# Mutating a minibinder against a DUF6950 protein

The target is a DUF6950 domain-containing protein from Hyphomicrobiales.

Target sequence: MRETDALDDYLSEERNHPFEWSSRRNGDCQLFLAGWVERIGWPGAGLPWRNRYSNENEARILLGERGGAVSAWCDLLGPPRMGSAARRGDVGQMAVDGWHLGMICTGTMWVIRAGEGGIRFVRPRTEIIVWDVGFS

Starting binder sequence: MIKVSAEKIEDAFENLEFYDVTVTIDGEEKEVLITIDLGIDPNDLEQRDLDYDENDPEDKEYIEIAKDEVKKLRAQ

In silico complex, binder last:
Amino acid sequence: MRETDALDDYLSEERNHPFEWSSRRNGDCQLFLAGWVERIGWPGAGLPWRNRYSNENEARILLGERGGAVSAWCDLLGPPRMGSAARRGDVGQMAVDGWHLGMICTGTMWVIRAGEGGIRFVRPRTEIIVWDVGFS
Amino acid sequence: MIKVSAEKIEDAFENLEFYDVTVTIDGEEKEVLITIDLGIDPNDLEQRDLDYDENDPEDKEYIEIAKDEVKKLRAQ
Repeated sequence: MRETDALDDYLSEERNHPFEWSSRRNGDCQLFLAGWVERIGWPGAGLPWRNRYSNENEARILLGERGGAVSAWCDLLGPPRMGSAARRGDVGQMAVDGWHLGMICTGTMWVIRAGEGGIRFVRPRTEIIVWDVGFS
Repeated sequence: MIKVSAEKIEDAFENLEFYDVTVTIDGEEKEVLITIDLGIDPNDLEQRDLDYDENDPEDKEYIEIAKDEVKKLRAQ
């Protein structure tokens, strides 16, 4: 058993938030990650995106202008992690049906913004692209 | 030729339980993540491996075996 940390606090807050495109409550899968990294060292990560779109189509257009989810996260965090396992707090992107699903590593599992609202702990079997955020 | 083993994952998150279940059918081994939200329904077991399709009969067989094993472990 480990002590409660900043990620536990973030997840407890986000568990009560609905899924919402472009919301200040980090309501979609990419803003969910943005809210996390803002808390731990990247202030303003979500500012270019919040209140900029109202639906999936608009989100895809805006993200496409940045070259997609992977390119956007590289612009913010630099190159993805090379050759090592993800650690608690790292952010990830998994390709799914022409889309990228953003997720945060909890150490043993990953967590996503659930489409029905709140958060959902999951385990990806497909390889994901991971960025070290220096939390662990 | 079914072998199954479940292990509870400790300290993952408040009011959630997580179980890592290894299921082997005819020599093919798969791991299934089973979750329970105690704040909603402790009898509602859900799989959370992103690559599995609950509508695929083969995946469904592994998932149901995993859920049954978790139910047994929790009843002890």

All structures and outcomes here are computed predictions, and none comes from a binding experiment.

## R48→K + D51→Q

What happens when two binder loop residues become lysine and glutamine? The candidate ranks worse than the starting design, which remains the reference, the best design so far. K48 stays near the likewise positive target R120, but loses the arginine's contact with target V122 and its backbone hydrogen bond to target R123. Q51 still touches target R125 but gives up the hydrogen bonds to R125 and T126. Binder D49 also loses its salt bridge to target R123. Either mutation could be responsible.

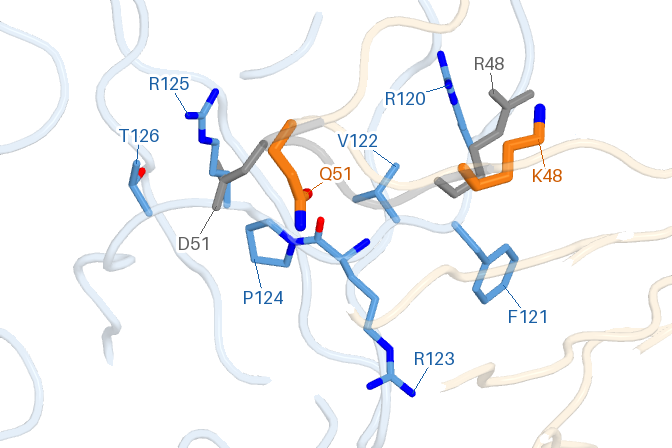
R48→K + D51→Q beside target R120 to T126, with old side chains gray, new ones orange and target residues blue. In every panel, a dashed line is a polar contact in that particular model; the text goes by what most predictions agree on, which may be fewer bonds.

## N15→D

Does a negative charge suit this binder loop position? The candidate ranks better and becomes the reference. The asparagine only grazed target R15, whereas the similarly sized aspartate forms a salt bridge with it. That pairing probably explains the gain, though other contacts shift too: binder I9 reaches target T108, and binder E14 loses a backbone hydrogen bond to target R15.

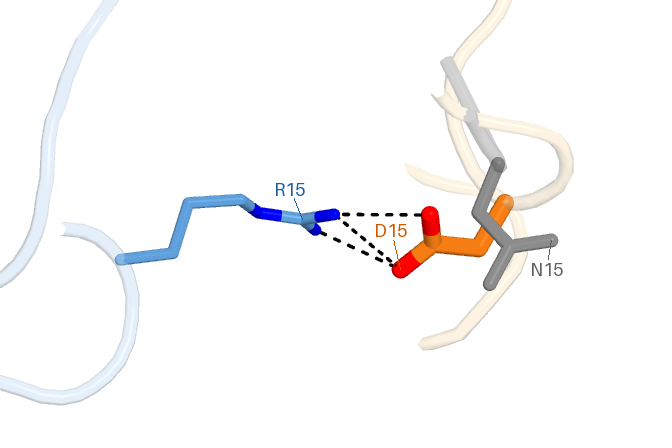
N15→D beside target R15.

## A12→G + D49→N

What follows from removing a methyl group and a charge from the binder's loops? This pair ranks better, and both mutations are carried forward. Binder A12 rested against target D8, while glycine merely brushes target R2. Binder N49 lacks the aspartate's salt bridge to target R123 and hardly meets it. These losses do not explain the gain, and neither mutation can be credited alone.

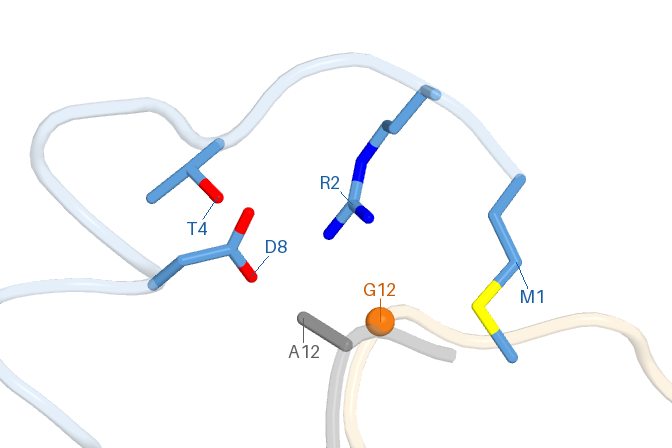
A12→G with target M1, R2, T4 and D8.

## R48→L

How does leucine compare with the binder's loop arginine? It ranks about the same, so the reference stays. L48 removes the like-charge pairing with target R120, trades contact with target R120 and V122 for F121, and keeps the backbone hydrogen bond to target R123. Binder E46 gains a salt bridge to target R120, while binder L33 slips off target V122. The gains and losses may cancel.

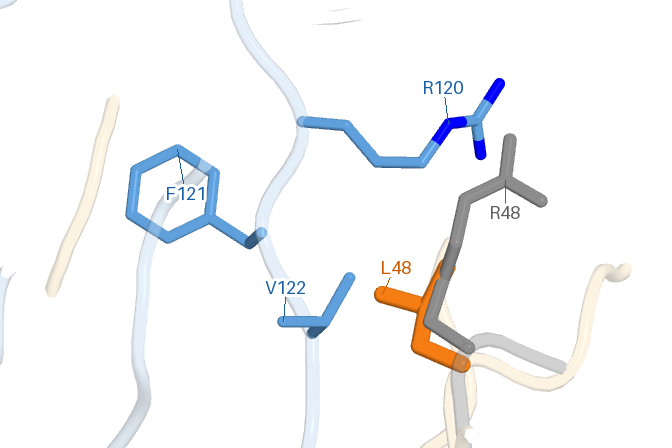
R48→L with target R120, F121 and V122.

## D11→E

Does it matter if this acidic loop residue grows by a carbon? The ranking is essentially unchanged, and the mutation is dropped. Binder D11 only skimmed the target. E11 makes salt bridges to target R2 and R88, hydrogen-bonds to T106 and T108, and touches M109. It also approaches the negative target D8, which may offset those gains.

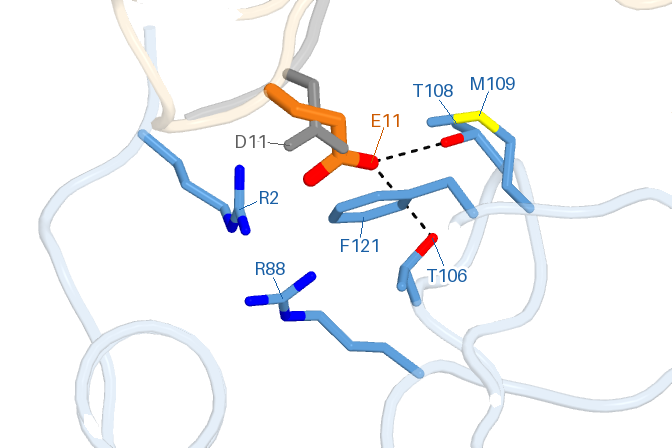
D11→E among target R2, R88, T106, T108, M109 and F121.

## F13→S + E31→D

How does the binder fare with two shorter side chains? It ranks worse. In a loop, binder F13 lay against target L11, S12, R15 and F121, but serine scarcely reaches R15. On the binder's third strand, D31 keeps the glutamate's charge yet loses its salt bridge to target R123. Both seem too short for their partners, and their effects cannot be separated.

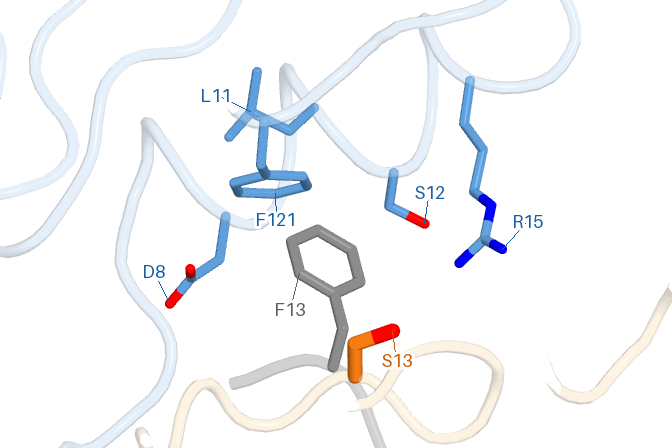
F13→S with target D8, L11, S12, R15 and F121.

## L50→M

What does swapping one hydrophobic loop residue for another do? The candidate ranks level with the reference, and leucine stays. Both binder side chains nestle against target M94, V122 and P124, with the backbone hydrogen-bonded to that of target R123. This nonpolar patch appears to accept either shape.

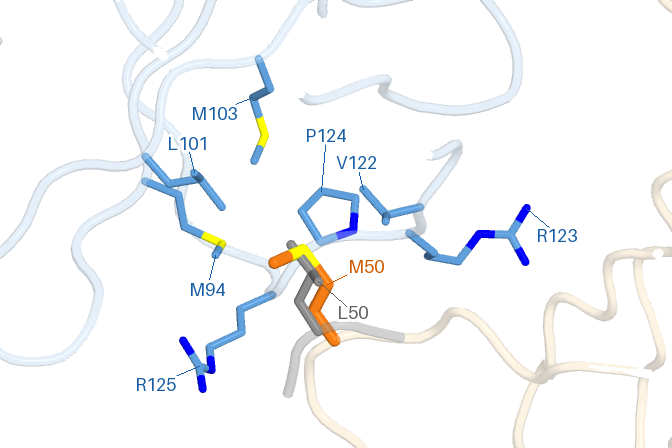
L50→M with target M94, L101, M103 and V122 to R125.

## F18→K

What if lysine replaces a phenylalanine on the binder's second strand? The candidate ranks far worse. Binder F18 covered target M109 and F121, and with lysine the complex cannot be placed reliably, so its new contacts are unknown. A positive charge is probably a poor substitute for a ring on this greasy surface, especially with so many target arginines nearby.

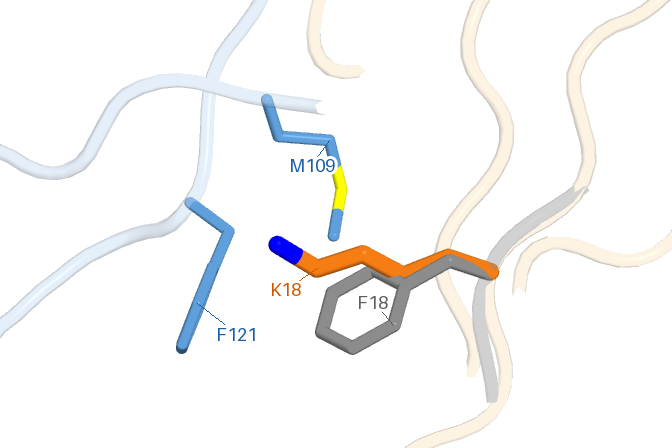
F18→K, laid onto the reference's pose, with target M109 and F121.

## D15→Y

How does tyrosine do in place of the recently added aspartate? Far worse than the reference, which keeps D15. The binder's tyrosine lies against target R15 and hydrogen-bonds to it, but the salt bridge is gone, as is the contact between binder I9 and target T108. Together with N15→D, this suggests that the position benefits from negative charge more than from bulk.

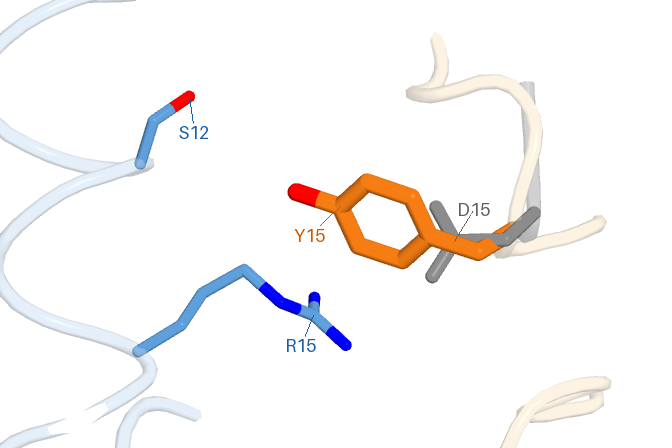
D15→Y with target S12 and R15.

## T35→E

What comes of placing glutamate on the binder's third strand? The candidate ranks better and takes over as the reference. Neither threonine nor glutamate makes a lasting contact with the target, so the contacts offer no explanation. Longer-range attraction to the arginine-rich site is possible, as is an effect on the binder's own fold.

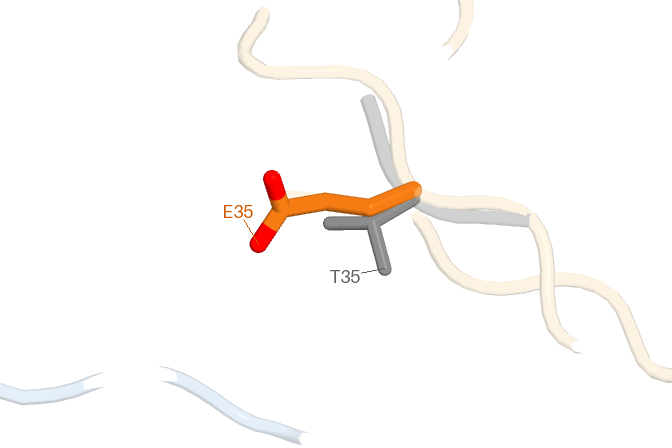
T35→E, with no target residue near enough to draw.

## D20→Y + L33→F

What do two aromatic rings do on the binder's strands? The pair ranks about even with the reference and is not kept. Binder Y20 gives up the aspartate's salt bridge to target R123, instead leaning on R123 and T108 and hydrogen-bonding to the T108 backbone. Binder F33 retains the leucine's contacts with target M109, V122 and R123 and adds F121. Extra packing may compensate for the lost charge pair.

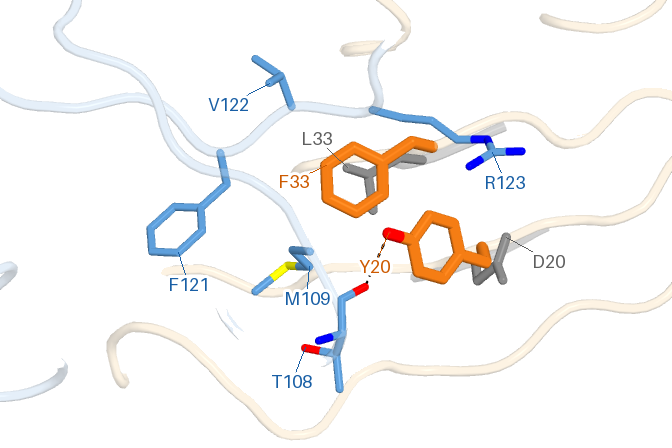
D20→Y + L33→F with target T108, M109, F121, V122 and R123.

## L33→P

How does proline fare in the binder's third strand? It ranks far worse. P33 still meets target M109 and R123 but no longer V122, and binder D11 loses the salt bridge to target R2 that it makes in the current reference. Proline also lacks a backbone NH and fits strands poorly, so it may distort the binder.

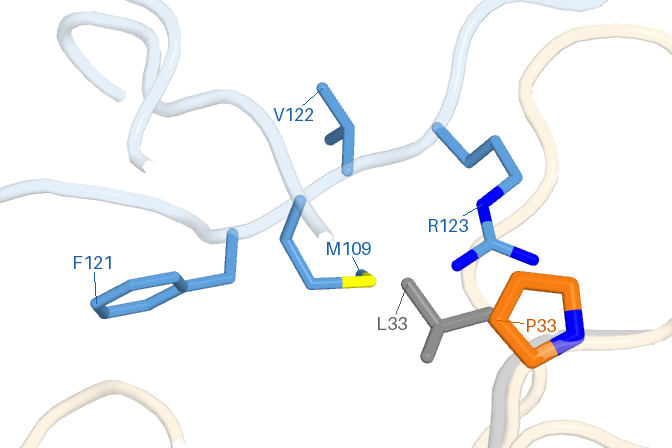
L33→P with target M109, F121, V122 and R123.

## R48→M

Does methionine in this binder loop change anything? The ranking holds steady, and arginine stays. M48 sheds both the contact with target R120 and the like-charge pairing, while the backbone hydrogen bond to target R123 persists. As with leucine, the backbone seems to matter more than the side chain.

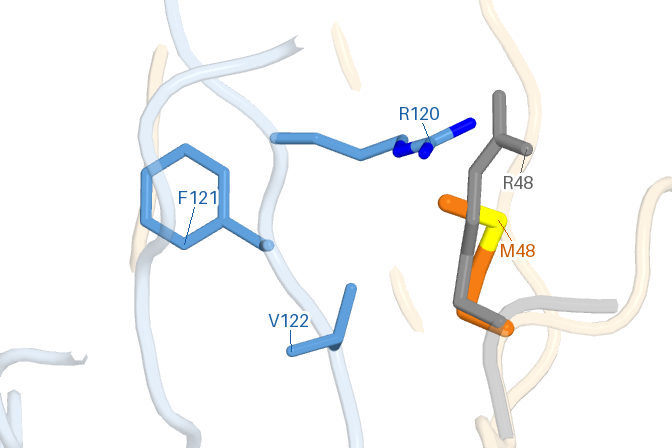
R48→M with target R120, F121 and V122.

## L33→V

What about valine, a residue well suited to strands? The candidate ranks worse, though by less than with proline. Binder V33 touches target M109 and R123 but falls short of V122. Elsewhere, binder I9 leaves target T108, and binder D11 loses its salt bridge to target R2 while gaining a hydrogen bond to the T108 backbone. The position probably needs leucine's reach, although losing the V122 contact carried no evident cost with R48→L.

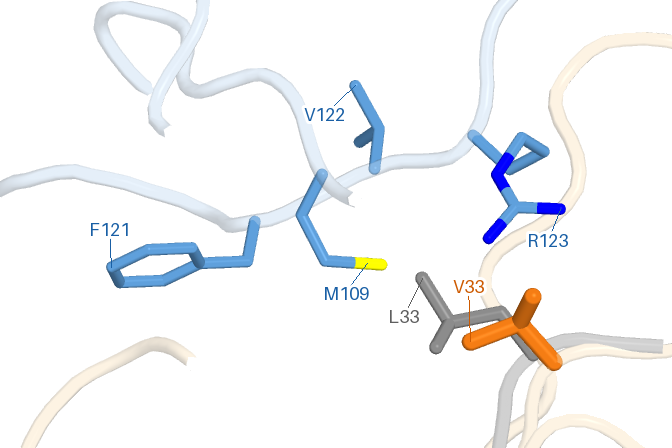
L33→V with target M109, F121, V122 and R123.

## F18→V + D20→Q

How do valine and glutamine perform together on the binder's second strand? They rank far worse. V18 keeps contact with target M109 but loses F121, and the neutral Q20 has only a glancing contact with target R123 in place of a salt bridge. Binder D11 now touches target F121. The result fits a need for a large hydrophobic residue at 18, but Q20 may share the blame.

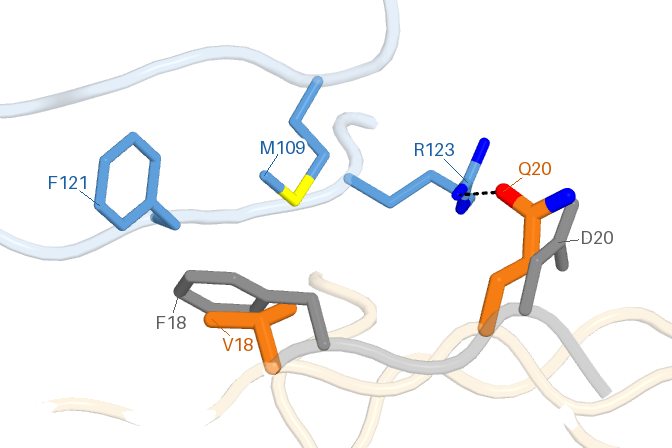
F18→V + D20→Q with target M109, F121 and R123.

## D20→Q + E31→R

What if one binder acid turns neutral and another positive? This candidate ranks far worse, and no dependable arrangement of the complex emerges. In the reference, binder D20 and E31 both form salt bridges with target R123. The mutations remove both acids and would put a positive charge near that arginine, a likely source of repulsion.

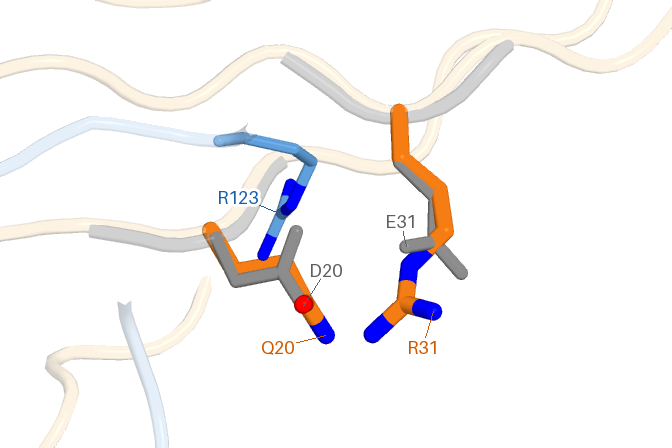
D20→Q + E31→R, laid onto the reference's pose, with target R123.

## F13→Y

What difference does a hydroxyl on this loop's ring make? The candidate ranks worse. Binder Y13 preserves the packing against target L11, R15, I119 and F121, and hydrogen-bonds to the backbone of target S12. However, binder D15 loses its salt bridge to target R15, which pairs with binder E14 instead, and binder D11 loses a hydrogen bond to target T106. Accommodating the hydroxyl may shift the loop unfavorably.

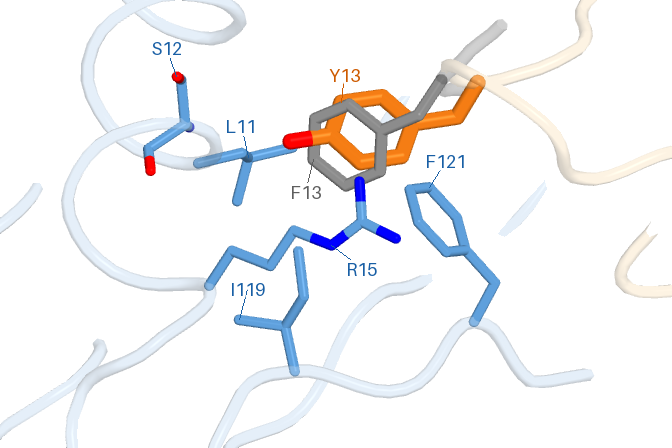
F13→Y with target L11, S12, R15, I119 and F121.

## R48→H

Where does histidine land relative to the binder's arginine? The two rank much alike, so the reference is retained. H48 touches target R120 without the like-charge pairing, adds a hydrogen bond to the backbone of target F121, and maintains the backbone bond to target R123. Every substitution here that keeps this last bond leaves the ranking about where it was.

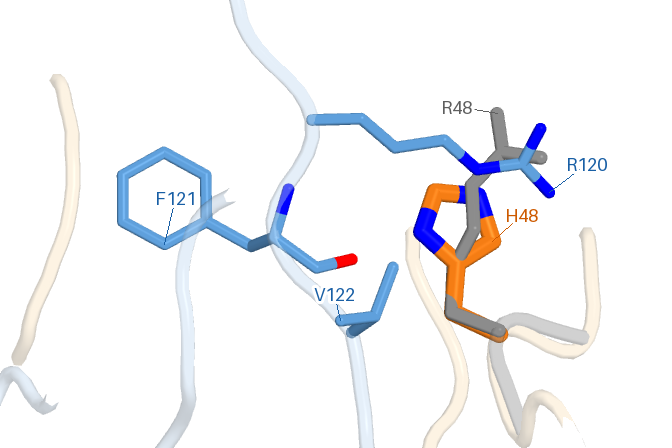
R48→H with target R120, F121 and V122.

## F13→S + F18→Q

What happens when two binder phenylalanines become polar? The design ranks far worse. Of the broad target patch that F13 covered, S13 touches only F121, while Q18 keeps target M109 and loses F121. Binder D11 picks up contacts with target T106 to T108 but loses its salt bridge to target R2. Stripping both rings from the nonpolar surface is the likely cause, though their separate shares are unknown.

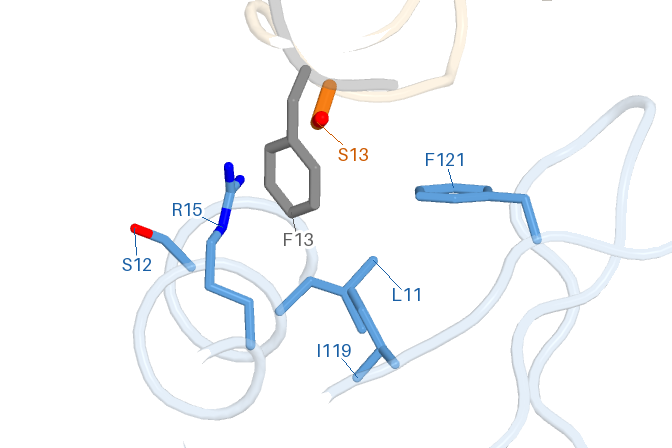
F13→S with target L11, S12, R15, I119 and F121.

## The final design

The best design overall carries A12→G + N15→D + T35→E + D49→N. It ranks far better than the start, and its interface is predicted with confidence.

Final binder sequence: MIKVSAEKIEDGFEDLEFYDVTVTIDGEEKEVLIEIDLGIDPNDLEQRNLDYDENDPEDKEYIEIAKDEVKKLRAQ

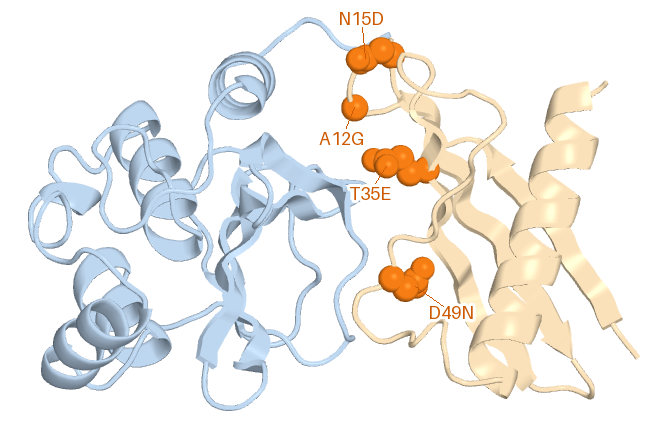
The final complex, with the target pale blue, the binder pale orange and side chains that differ from the start as orange spheres.

## What this target wants from a binder

The predictions favor a hydrophobic center. Binder F13, L16 and F18 gather around target F121, with F13 extending to target L11 and I119, and F18 to M109. Phenylalanine is the preferred residue among those tried at 13 and 18. Binder L33 spans target M109, V122 and R123, and phenylalanine is tolerated there alongside Y20. Leucine or methionine at binder 50 suits target M94, V122 and P124.

Around that center, the predictions favor acids facing arginines: binder D15 for target R15, D20 and E31 for target R123, and D11 or E11 for target R2. Not every salt bridge is needed, since the one from binder D49 is lost in a better-ranked candidate. Binder 48 and 50 hydrogen-bond to the backbone of target R123, and 48 accepts several side chains. G12 with N49, and E35, are favored for reasons the contacts leave open.

The predictions argue against lysine at binder 18, tyrosine at 13 or 15, and valine or proline at 33. Paired mutations also caution against shrinking the rings at 13 and 18, or losing both acids at 20 and 31 while bringing a positive charge toward target R123.